Mutating a minibinder against an amino acid-binding protein

Target, an amino acid-binding protein from Actinomycetota (possibly one domain of it): MADLAVTAVGADRPGIVATVAEVLQERGGNVEDSAMTILGGRFAIVLIVSTDDDPDQLRAALESATGELGLVVSVSRTGTTRRPDEPTHLLSVYGADRPGIVAGVTRTLAELGANITDLETQVVGRDEPVYAMVIEVVAVDGGLDDRLSAVCEQLGVDHTLRTIEAQTY

Starting binder, an 80-residue helical miniprotein: RREEIEEIIDEHADLFSAIERRFFELALDQYFRAAGDDDFGDDDVRRFLSSTGRLIVRLFFVRVGDEEAVDELARRLRRR

Co-folded model of the target and the binder:
Amino acid sequence: MADLAVTAVGADRPGIVATVAEVLQERGGNVEDSAMTILGGRFAIVLIVSTDDDPDQLRAALESATGELGLVVSVSRTGTTRRPDEPTHLLSVYGADRPGIVAGVTRTLAELGANITDLETQVVGRDEPVYAMVIEVVAVDGGLDDRLSAVCEQLGVDHTLRTIEAQTY
Amino acid sequence: RREEIEEIIDEHADLFSAIERRFFELALDQYFRAAGDDDFGDDDVRRFLSSTGRLIVRLFFVRVGDEEAVDELARRLRRR
Repeated sequence: MADLAVTAVGADRPGIVATVAEVLQERGGNVEDSAMTILGGRFAIVLIVSTDDDPDQLRAALESATGELGLVVSVSRTGTTRRPDEPTHLLSVYGADRPGIVAGVTRTLAELGANITDLETQVVGRDEPVYAMVIEVVAVDGGLDDRLSAVCEQLGVDHTLRTIEAQTY
Repeated sequence: RREEIEEIIDEHADLFSAIERRFFELALDQYFRAAGDDDFGDDDVRRFLSSTGRLIVRLFFVRVGDEEAVDELARRLRRR
């Protein structure tokens, strides 16, 4: 029995989750974990499925069942399941809505070896919109604030970095 | 209701930069505009779970860090 990672992306329509879940159940798969979002009319889901099924065969079954829905499906083997890392920091970024903010900030985090476990953005307002981003970060040691200050100054955005206690609720 | 939430933010206004305060002003306007069209008593939880309400609470916590103030803000956004 191995865990497979299943992803499905497409236009948001009623019945997508039911269709995917039914195919998984019919093929003897057990959904151990899932996360779903809808963003801008697009549906995306990731599932961890415990099964003896072959990844290519499961993908084909899912594609066949969802063909009229236009979903893009992938299935891959996942290695040994490990516990998720607890985030160690929260990062907020604010500024005018300009290209390059996400790329600059997240590249800086990657260069520091910091892992992103969650990222959320929104633009609010009509005439002079404000961009805001919040990121959950796993980092082992310090130094993030100096590097984040440098990239945020270059991008013309404000940031705040907060260290989190062990609870993340 | 909206006024109570604005008071919580105003009590901490000296911690926020101008753009952070502008964000909260615009985000609350968006949040309550959406909530006003769907005024069900049991829907306060649904409105809080909207992306804007969640983001308001998360960004407030990043700057303020006071769990008591954050809990109060979240309760007021979800008020039944």

The site is a face of the target's β-strands with adjoining loops, met mainly by binder helices 2 and 3. Residues numbered 90 and above are the target's; lower numbers are the binder's unless stated otherwise. All structures and binding outcomes here are computed, not measured. Each variant is made from, and compared with, the best design so far, called the working design.

Q: Is the variant with p.Val62Ser and p.Arg63Trp predicted to be the better binder?

A: No, it is predicted far worse and has no reliable bound position. In helix 3, Val62 rests against target Leu90, Ser92 and Thr160, and Arg63 hydrogen-bonds to Thr160. Serine may supply too little nonpolar surface, or tryptophan too much bulk.

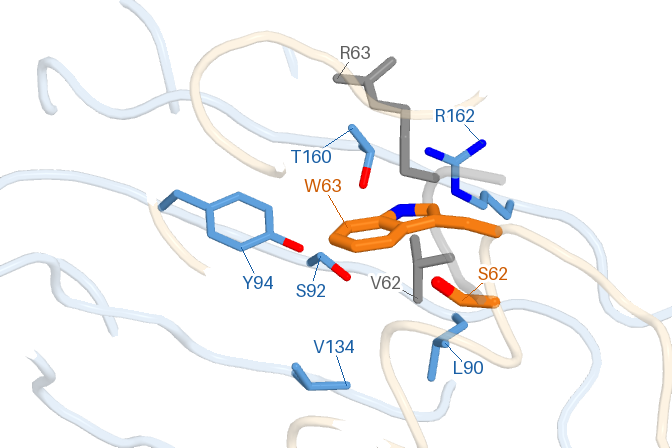
Mutations p.Val62Ser and p.Arg63Trp near target Leu90, Thr160 and Arg162, with old side chains gray, new ones orange and target residues blue. Only one of the repeated predictions is pictured each time, with dashes for its possible hydrogen bonds; the text follows the consensus of the predictions, so the two can differ.

Q: Is p.Glu20Asp with p.Thr52Tyr deleterious to predicted binding?

A: Yes, severely, and the binder's placement becomes uncertain. Glu20 in helix 2 lies against target Tyr94, while Thr52 in helix 3 hydrogen-bonds to Gln122. Aspartate may fall short of the ring, and tyrosine may crowd Gln122.

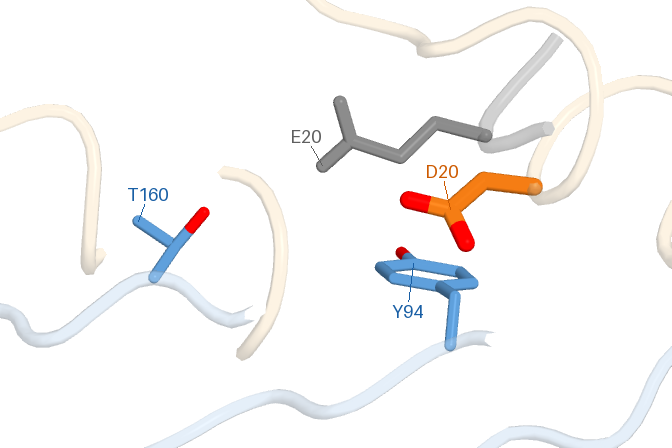
Mutation p.Glu20Asp, overlaid on the earlier pose, near target Tyr94 and Thr160.

Q: Were the binder to carry p.Gln30Trp and p.Arg54Tyr, how would it fare?

A: Likely far worse, with no dependable complex emerging. Gln30 in helix 2 hydrogen-bonds to target Gln122, and Arg54 in helix 3 forms salt bridges with Asp118 and Glu120. Bulky, uncharged rings probably suit these polar partners poorly.

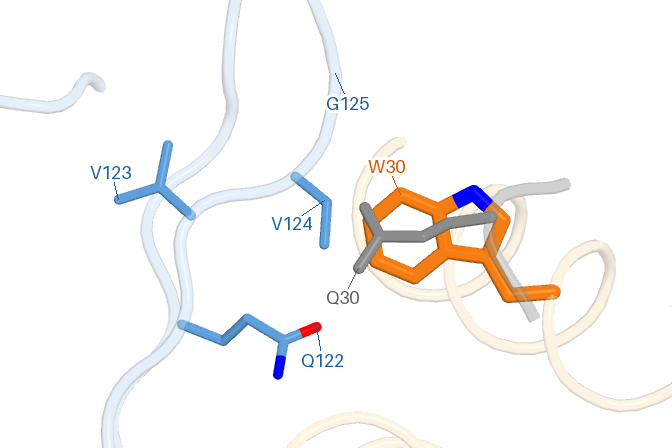
Mutation p.Gln30Trp, overlaid on the earlier pose, near target Gln122 and Val124.

Q: Could you tell me whether p.Glu20Val with p.Phe61Tyr loses or gains affinity?

A: It loses predicted affinity. Val20 still meets target Tyr94, and Tyr61 in helix 3 keeps phenylalanine's contacts with Leu90 and Arg162. Nearby, Arg63 gains a salt bridge to Asp158 but loses its backbone hydrogen bond to Arg162, possibly a poor trade.

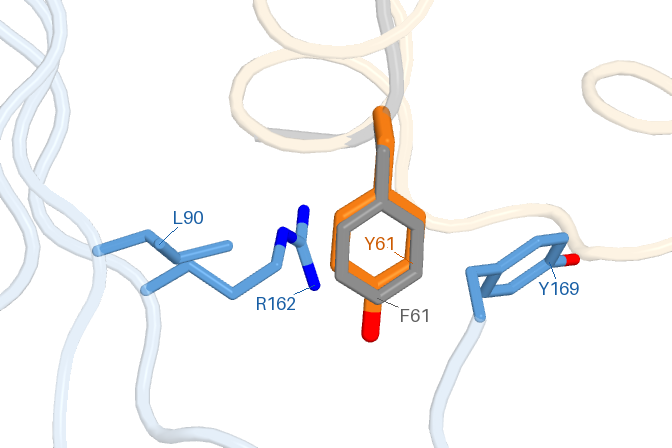
Mutation p.Phe61Tyr beside target Leu90, Arg162 and Tyr169.

Q: Is the variant with p.Leu26Asn and p.Leu55Met predicted to be the better binder?

A: Yes, predicted better, and it becomes the working design. Leu26 in helix 2 lies against target Val124, Gly125 and Val130; asparagine gives up Val130 but hydrogen-bonds to the backbone of Val124 and Glu128. In helix 3, flexible Met55 keeps leucine's contacts with Glu120, Gln122 and Val134 and adds Thr121 and Ala132. Arg22 also gains a salt bridge to Glu128, though Ser17 loses its bond to Asp158. Satisfying exposed backbone and filling more surface could each contribute.

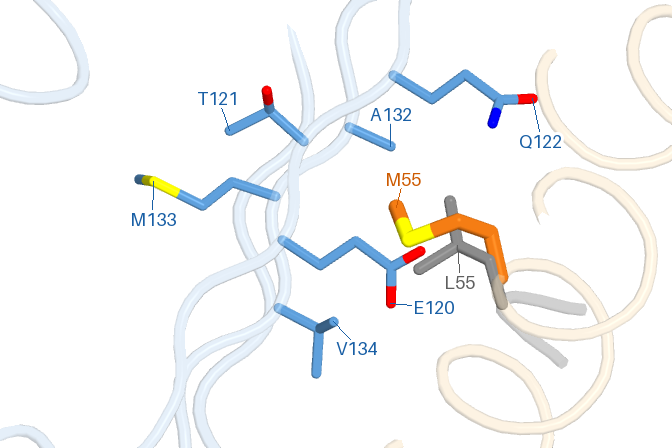
Mutation p.Leu55Met among target Glu120, Thr121, Gln122, Ala132 and Val134.

Q: Are p.Phe24Asn, p.Arg47His, p.Leu59Arg and p.Arg63Ala together deleterious to predicted binding?

A: Yes, strongly, and no trustworthy pose results. Leu59 in helix 3 sits against target Ser92 and Tyr94, where arginine could bury an unpaired charge. Arg47's salt bridge to target Asp12 and Arg63's bond to Thr160 are also at stake, whereas Phe24 only grazes Tyr94.

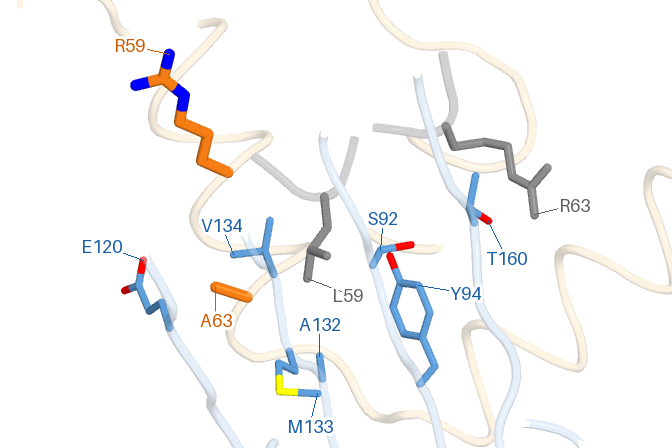
Mutations p.Leu59Arg and p.Arg63Ala, overlaid on the earlier pose, near target Ser92, Tyr94 and Thr160.

Q: Were the binder to carry p.Glu20Asp, p.Phe23Leu, p.Phe61Met and p.Val62Ala, how would it fare?

A: Likely far worse, with its placement unresolved. Phe23 in helix 2 nestles among target Tyr94, Val124, Val130 and Ala132, Glu20 adjoins Tyr94, and Phe61 and Val62 cover Leu90. Shrinking them all probably loosens the fit of both helices.

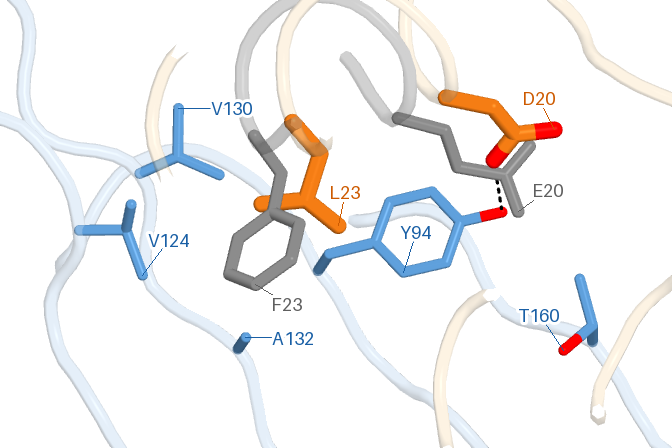
Mutations p.Phe23Leu and p.Glu20Asp near target Tyr94, Val124 and Val130.

Q: Does p.Arg22Gln with p.Leu59Glu lose or gain affinity?

A: It loses much predicted affinity and finds no convincing pose. Glutamine in helix 2 cannot reproduce Arg22's salt bridge with target Glu128. Glutamate puts a charge where Leu59 covers Ser92 and Tyr94, and stripping water from it may be costly.

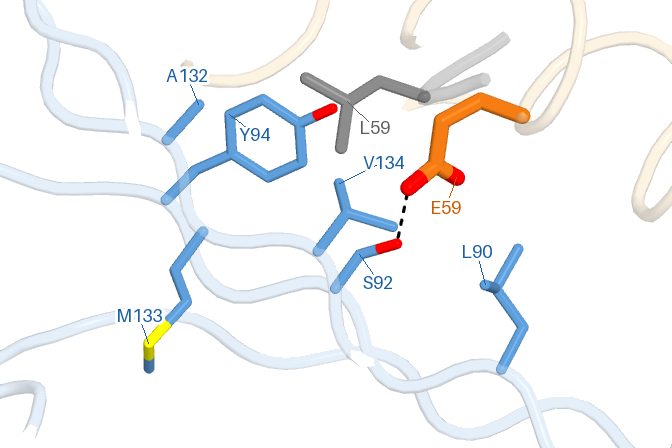
Mutation p.Leu59Glu near target Ser92, Tyr94 and Val134.

Q: Is the variant with p.Ser17Ala, p.Ala27Leu, p.Leu59His and p.Arg63Phe predicted to be the better binder?

A: No, predicted far worse, with no settled binding mode. Loop residue Ser17 only brushes target Asp158, but Ala27 in helix 2 abuts Val124, where leucine may not fit. Polar histidine may cover Ser92 and Tyr94 poorly, and phenylalanine cannot make Arg63's side-chain bond to Thr160.

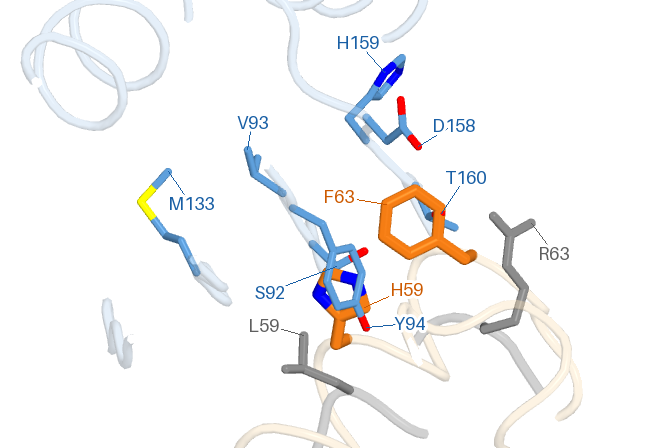
Mutations p.Leu59His and p.Arg63Phe, overlaid on the earlier pose, near target Ser92, Tyr94 and Thr160.

Q: Is p.Glu20Pro with p.Arg63Ile deleterious to predicted binding?

A: Yes, deleterious. Pro20 keeps contact with target Tyr94 and adds Asp158. Ile63 retains the backbone bond to Arg162 but leaves Thr160 for Tyr94. Gln30 and Ser51 lose hydrogen bonds to Gln122, and new bonds to Gly125 and Asp158 apparently do not compensate.

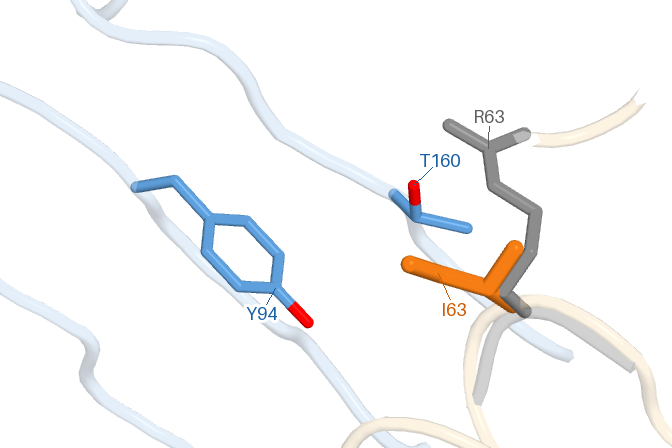
Mutation p.Arg63Ile beside target Tyr94 and Thr160.

Q: Were the binder to carry p.Phe61Trp and p.Gly65Tyr, how would it fare?

A: Likely worse than the working design. Tyr65, in a loop, leans on target Arg162, which glycine scarcely reaches. Trp61 still covers Leu90 but loses both packing and backbone bonding with Arg162, suggesting that the larger ring sits less well.

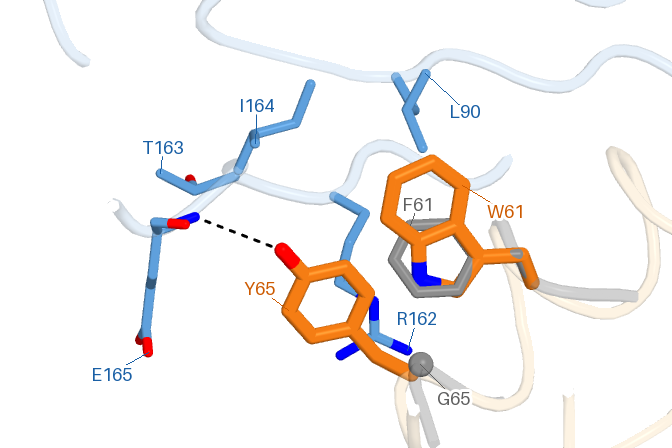
Mutations p.Phe61Trp and p.Gly65Tyr near target Leu90 and Arg162.

Q: Could you tell me whether the variant with p.Ile19Ser, p.Glu20Leu, p.Leu59Met and p.Glu67Arg loses or gains affinity?

A: It gains predicted affinity and becomes the working design. Met59 keeps target Ser92 and Tyr94 and extends to Ala132 and Val134, while Leu20 offers Tyr94 a nonpolar neighbor in place of an acid. Ser19 in helix 2 gives up most of isoleucine's packing around Tyr94 and Val130, and Arg67 in helix 4 just reaches Gln167. Ser17 regains its bond to Asp158, although Phe23 leaves Tyr94 and Arg63 loses its bond to Thr160. Improved nonpolar coverage plausibly outweighs the losses, but no mutation is isolated.

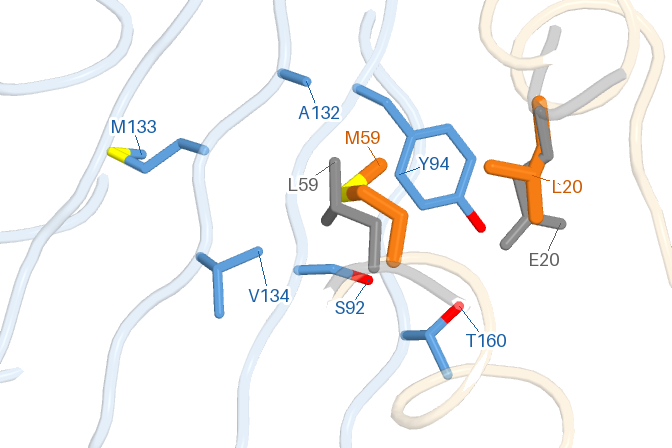
Mutations p.Leu59Met and p.Glu20Leu near target Tyr94, Ala132 and Val134.

Q: Is the variant with p.Arg22Gln, p.Gln30Arg, p.Arg33Glu and p.Val64Ile predicted to be the better binder?

A: No, predicted worse. Glu33 in helix 2 replaces a like-charge pairing with a salt bridge to target Arg126, and Arg30 keeps Gln122 while adding Val123 and Val124. Gln22 still meets Val130, and Ile64 keeps the backbone bond to Arg162. Thr52 loses its bond to Gln122, but otherwise the contacts do not explain the decline.

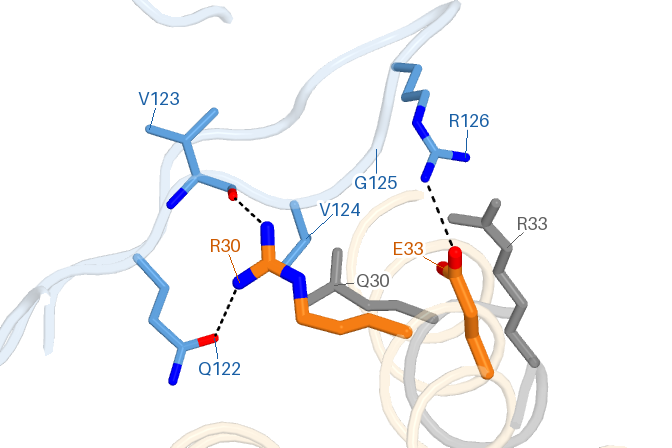
Mutations p.Gln30Arg and p.Arg33Glu near target Gln122, Val123 and Arg126.

Q: Is p.Thr52Val with p.Val62Ala deleterious to predicted binding?

A: Yes, deleterious. Val52 lacks threonine's hydroxyl and loses the bond to target Gln122, as does Gln30. Ala62 keeps Leu90 and the backbone bond to Arg162 but no longer reaches Ser92 or Thr160. Either change could be responsible.

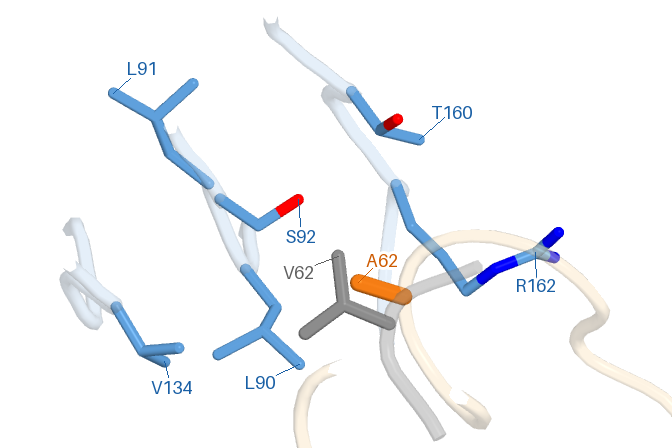
Mutation p.Val62Ala near target Leu90, Ser92 and Thr160.

Q: Were the binder to carry p.Ser19Ile, p.Leu20Glu, p.Gln30Lys and p.Met59Leu, how would it fare?

A: Likely worse. Positions 19, 20 and 59 revert: Ile19 recovers packing, Glu20 returns a charge beside target Tyr94, and Leu59 falls short of Ala132. This fits the earlier gain, but Lys30 also loses the bond to Gln122, so the cause remains ambiguous.

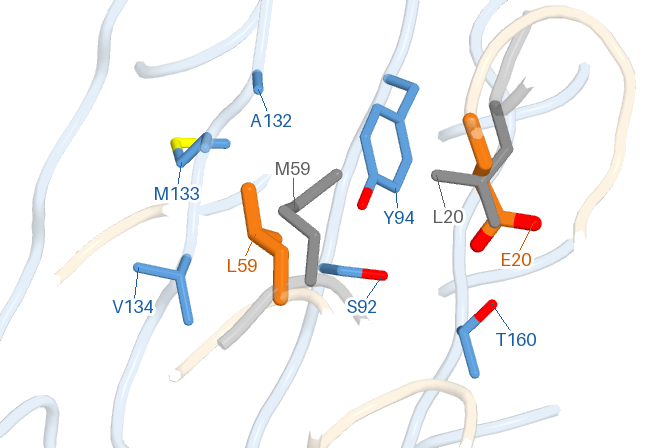
Mutations p.Met59Leu and p.Leu20Glu near target Tyr94, Ala132 and Val134.

Q: Does p.Asn26Tyr with p.Val62Gln lose or gain affinity?

A: It suffers a large predicted loss. Tyr26 adds contact with target Val130 but forfeits asparagine's bonds to the Val124 and Glu128 backbone. Gln62 bonds to the Ser92 backbone yet gives up Thr160 and Arg162, and Phe61 loses its backbone bond to Arg162 too. The larger residues seem to disturb both patches.

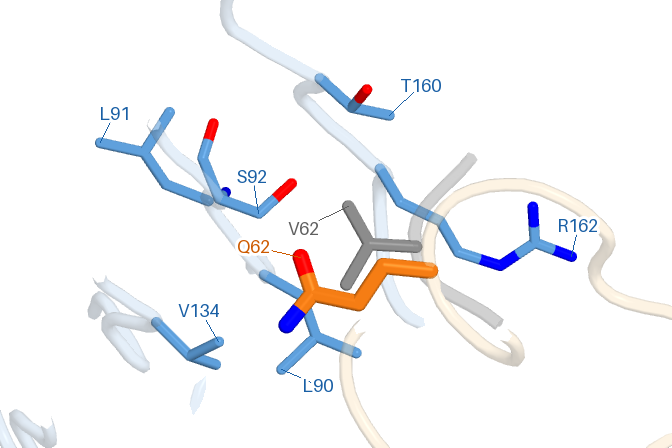
Mutation p.Val62Gln near target Ser92, Thr160 and Arg162.

Q: Is the variant with p.Leu20Ile and p.Ser51Arg predicted to be the better binder?

A: No, predicted worse. Ile20 still meets target Tyr94, and Ser19 gains a bond to Asp158. In helix 3, Ser51's hydrogen bond to Gln122 gives way to an arginine that merely skims target Leu39 and Glu120 to Gln122, which may explain the loss.

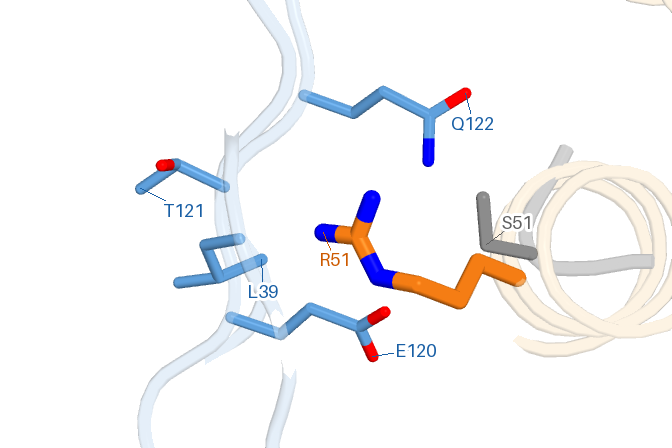
Mutation p.Ser51Arg near target Leu39, Glu120 and Gln122.

Q: Are p.Glu11Arg, p.Gly36Thr, p.Asp43Ala and p.Val62Ile together deleterious to predicted binding?

A: No, they are about neutral, and the working design stays. Positions 11, 36 and 43 make no lasting target contact before or after. Ile62 preserves valine's contacts and adds Val134, perhaps offset by Arg63 losing its backbone bond to Arg162.

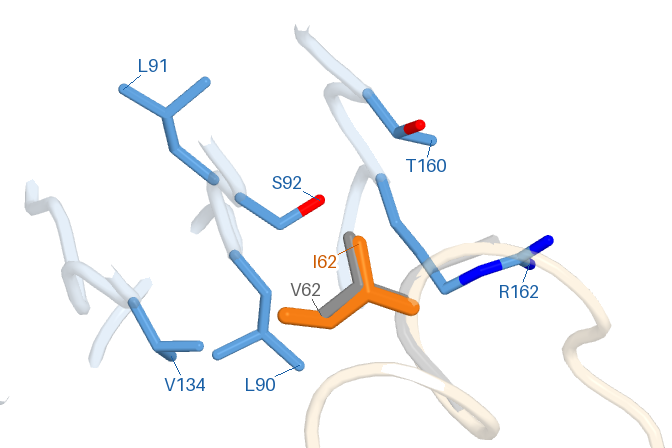
Mutation p.Val62Ile near target Leu90, Val134 and Thr160.

The best design carries p.Ile19Ser, p.Glu20Leu, p.Leu26Asn, p.Leu55Met, p.Leu59Met and p.Glu67Arg. It is predicted to bind far better than the starting binder, with a confidently modelled interface.

Final sequence: RREEIEEIIDEHADLFSASLRRFFENALDQYFRAAGDDDFGDDDVRRFLSSTGRMIVRMFFVRVGDREAVDELARRLRRR

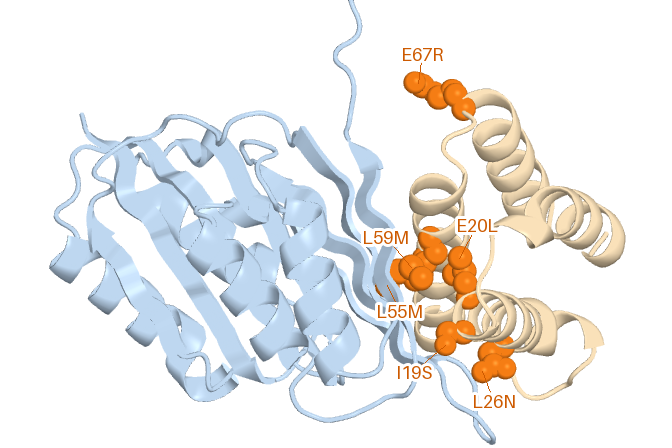
The whole final complex, with the target pale blue, the binder pale orange and side chains that differ from the start as orange spheres.

The predictions favor a nonpolar center over the target's strands: Leu20 against Tyr94, Phe23 against Val124, Val130 and Ala132, and flexible methionines at 55 and 59. Near target Leu90, they favor phenylalanine at 61 and valine or isoleucine at 62, with the backbone of binder residues 61 to 64 bonding to Arg162.

Around that center, they favor matched polar groups: Asn26 for the backbone of target Val124 and Glu128; Gln30, Ser51 and Thr52 for Gln122; and Arg54 and Arg58 for the acidic patch of Asp118, Glu120 and Glu136.

They disfavor charged residues or histidine at 59, alanine or polar residues at 62, larger rings at 61, replacing Arg63, and disturbing the bonds to Gln122, even when a salt bridge is gained elsewhere. Because every variant combines mutations, each of these preferences remains an inference.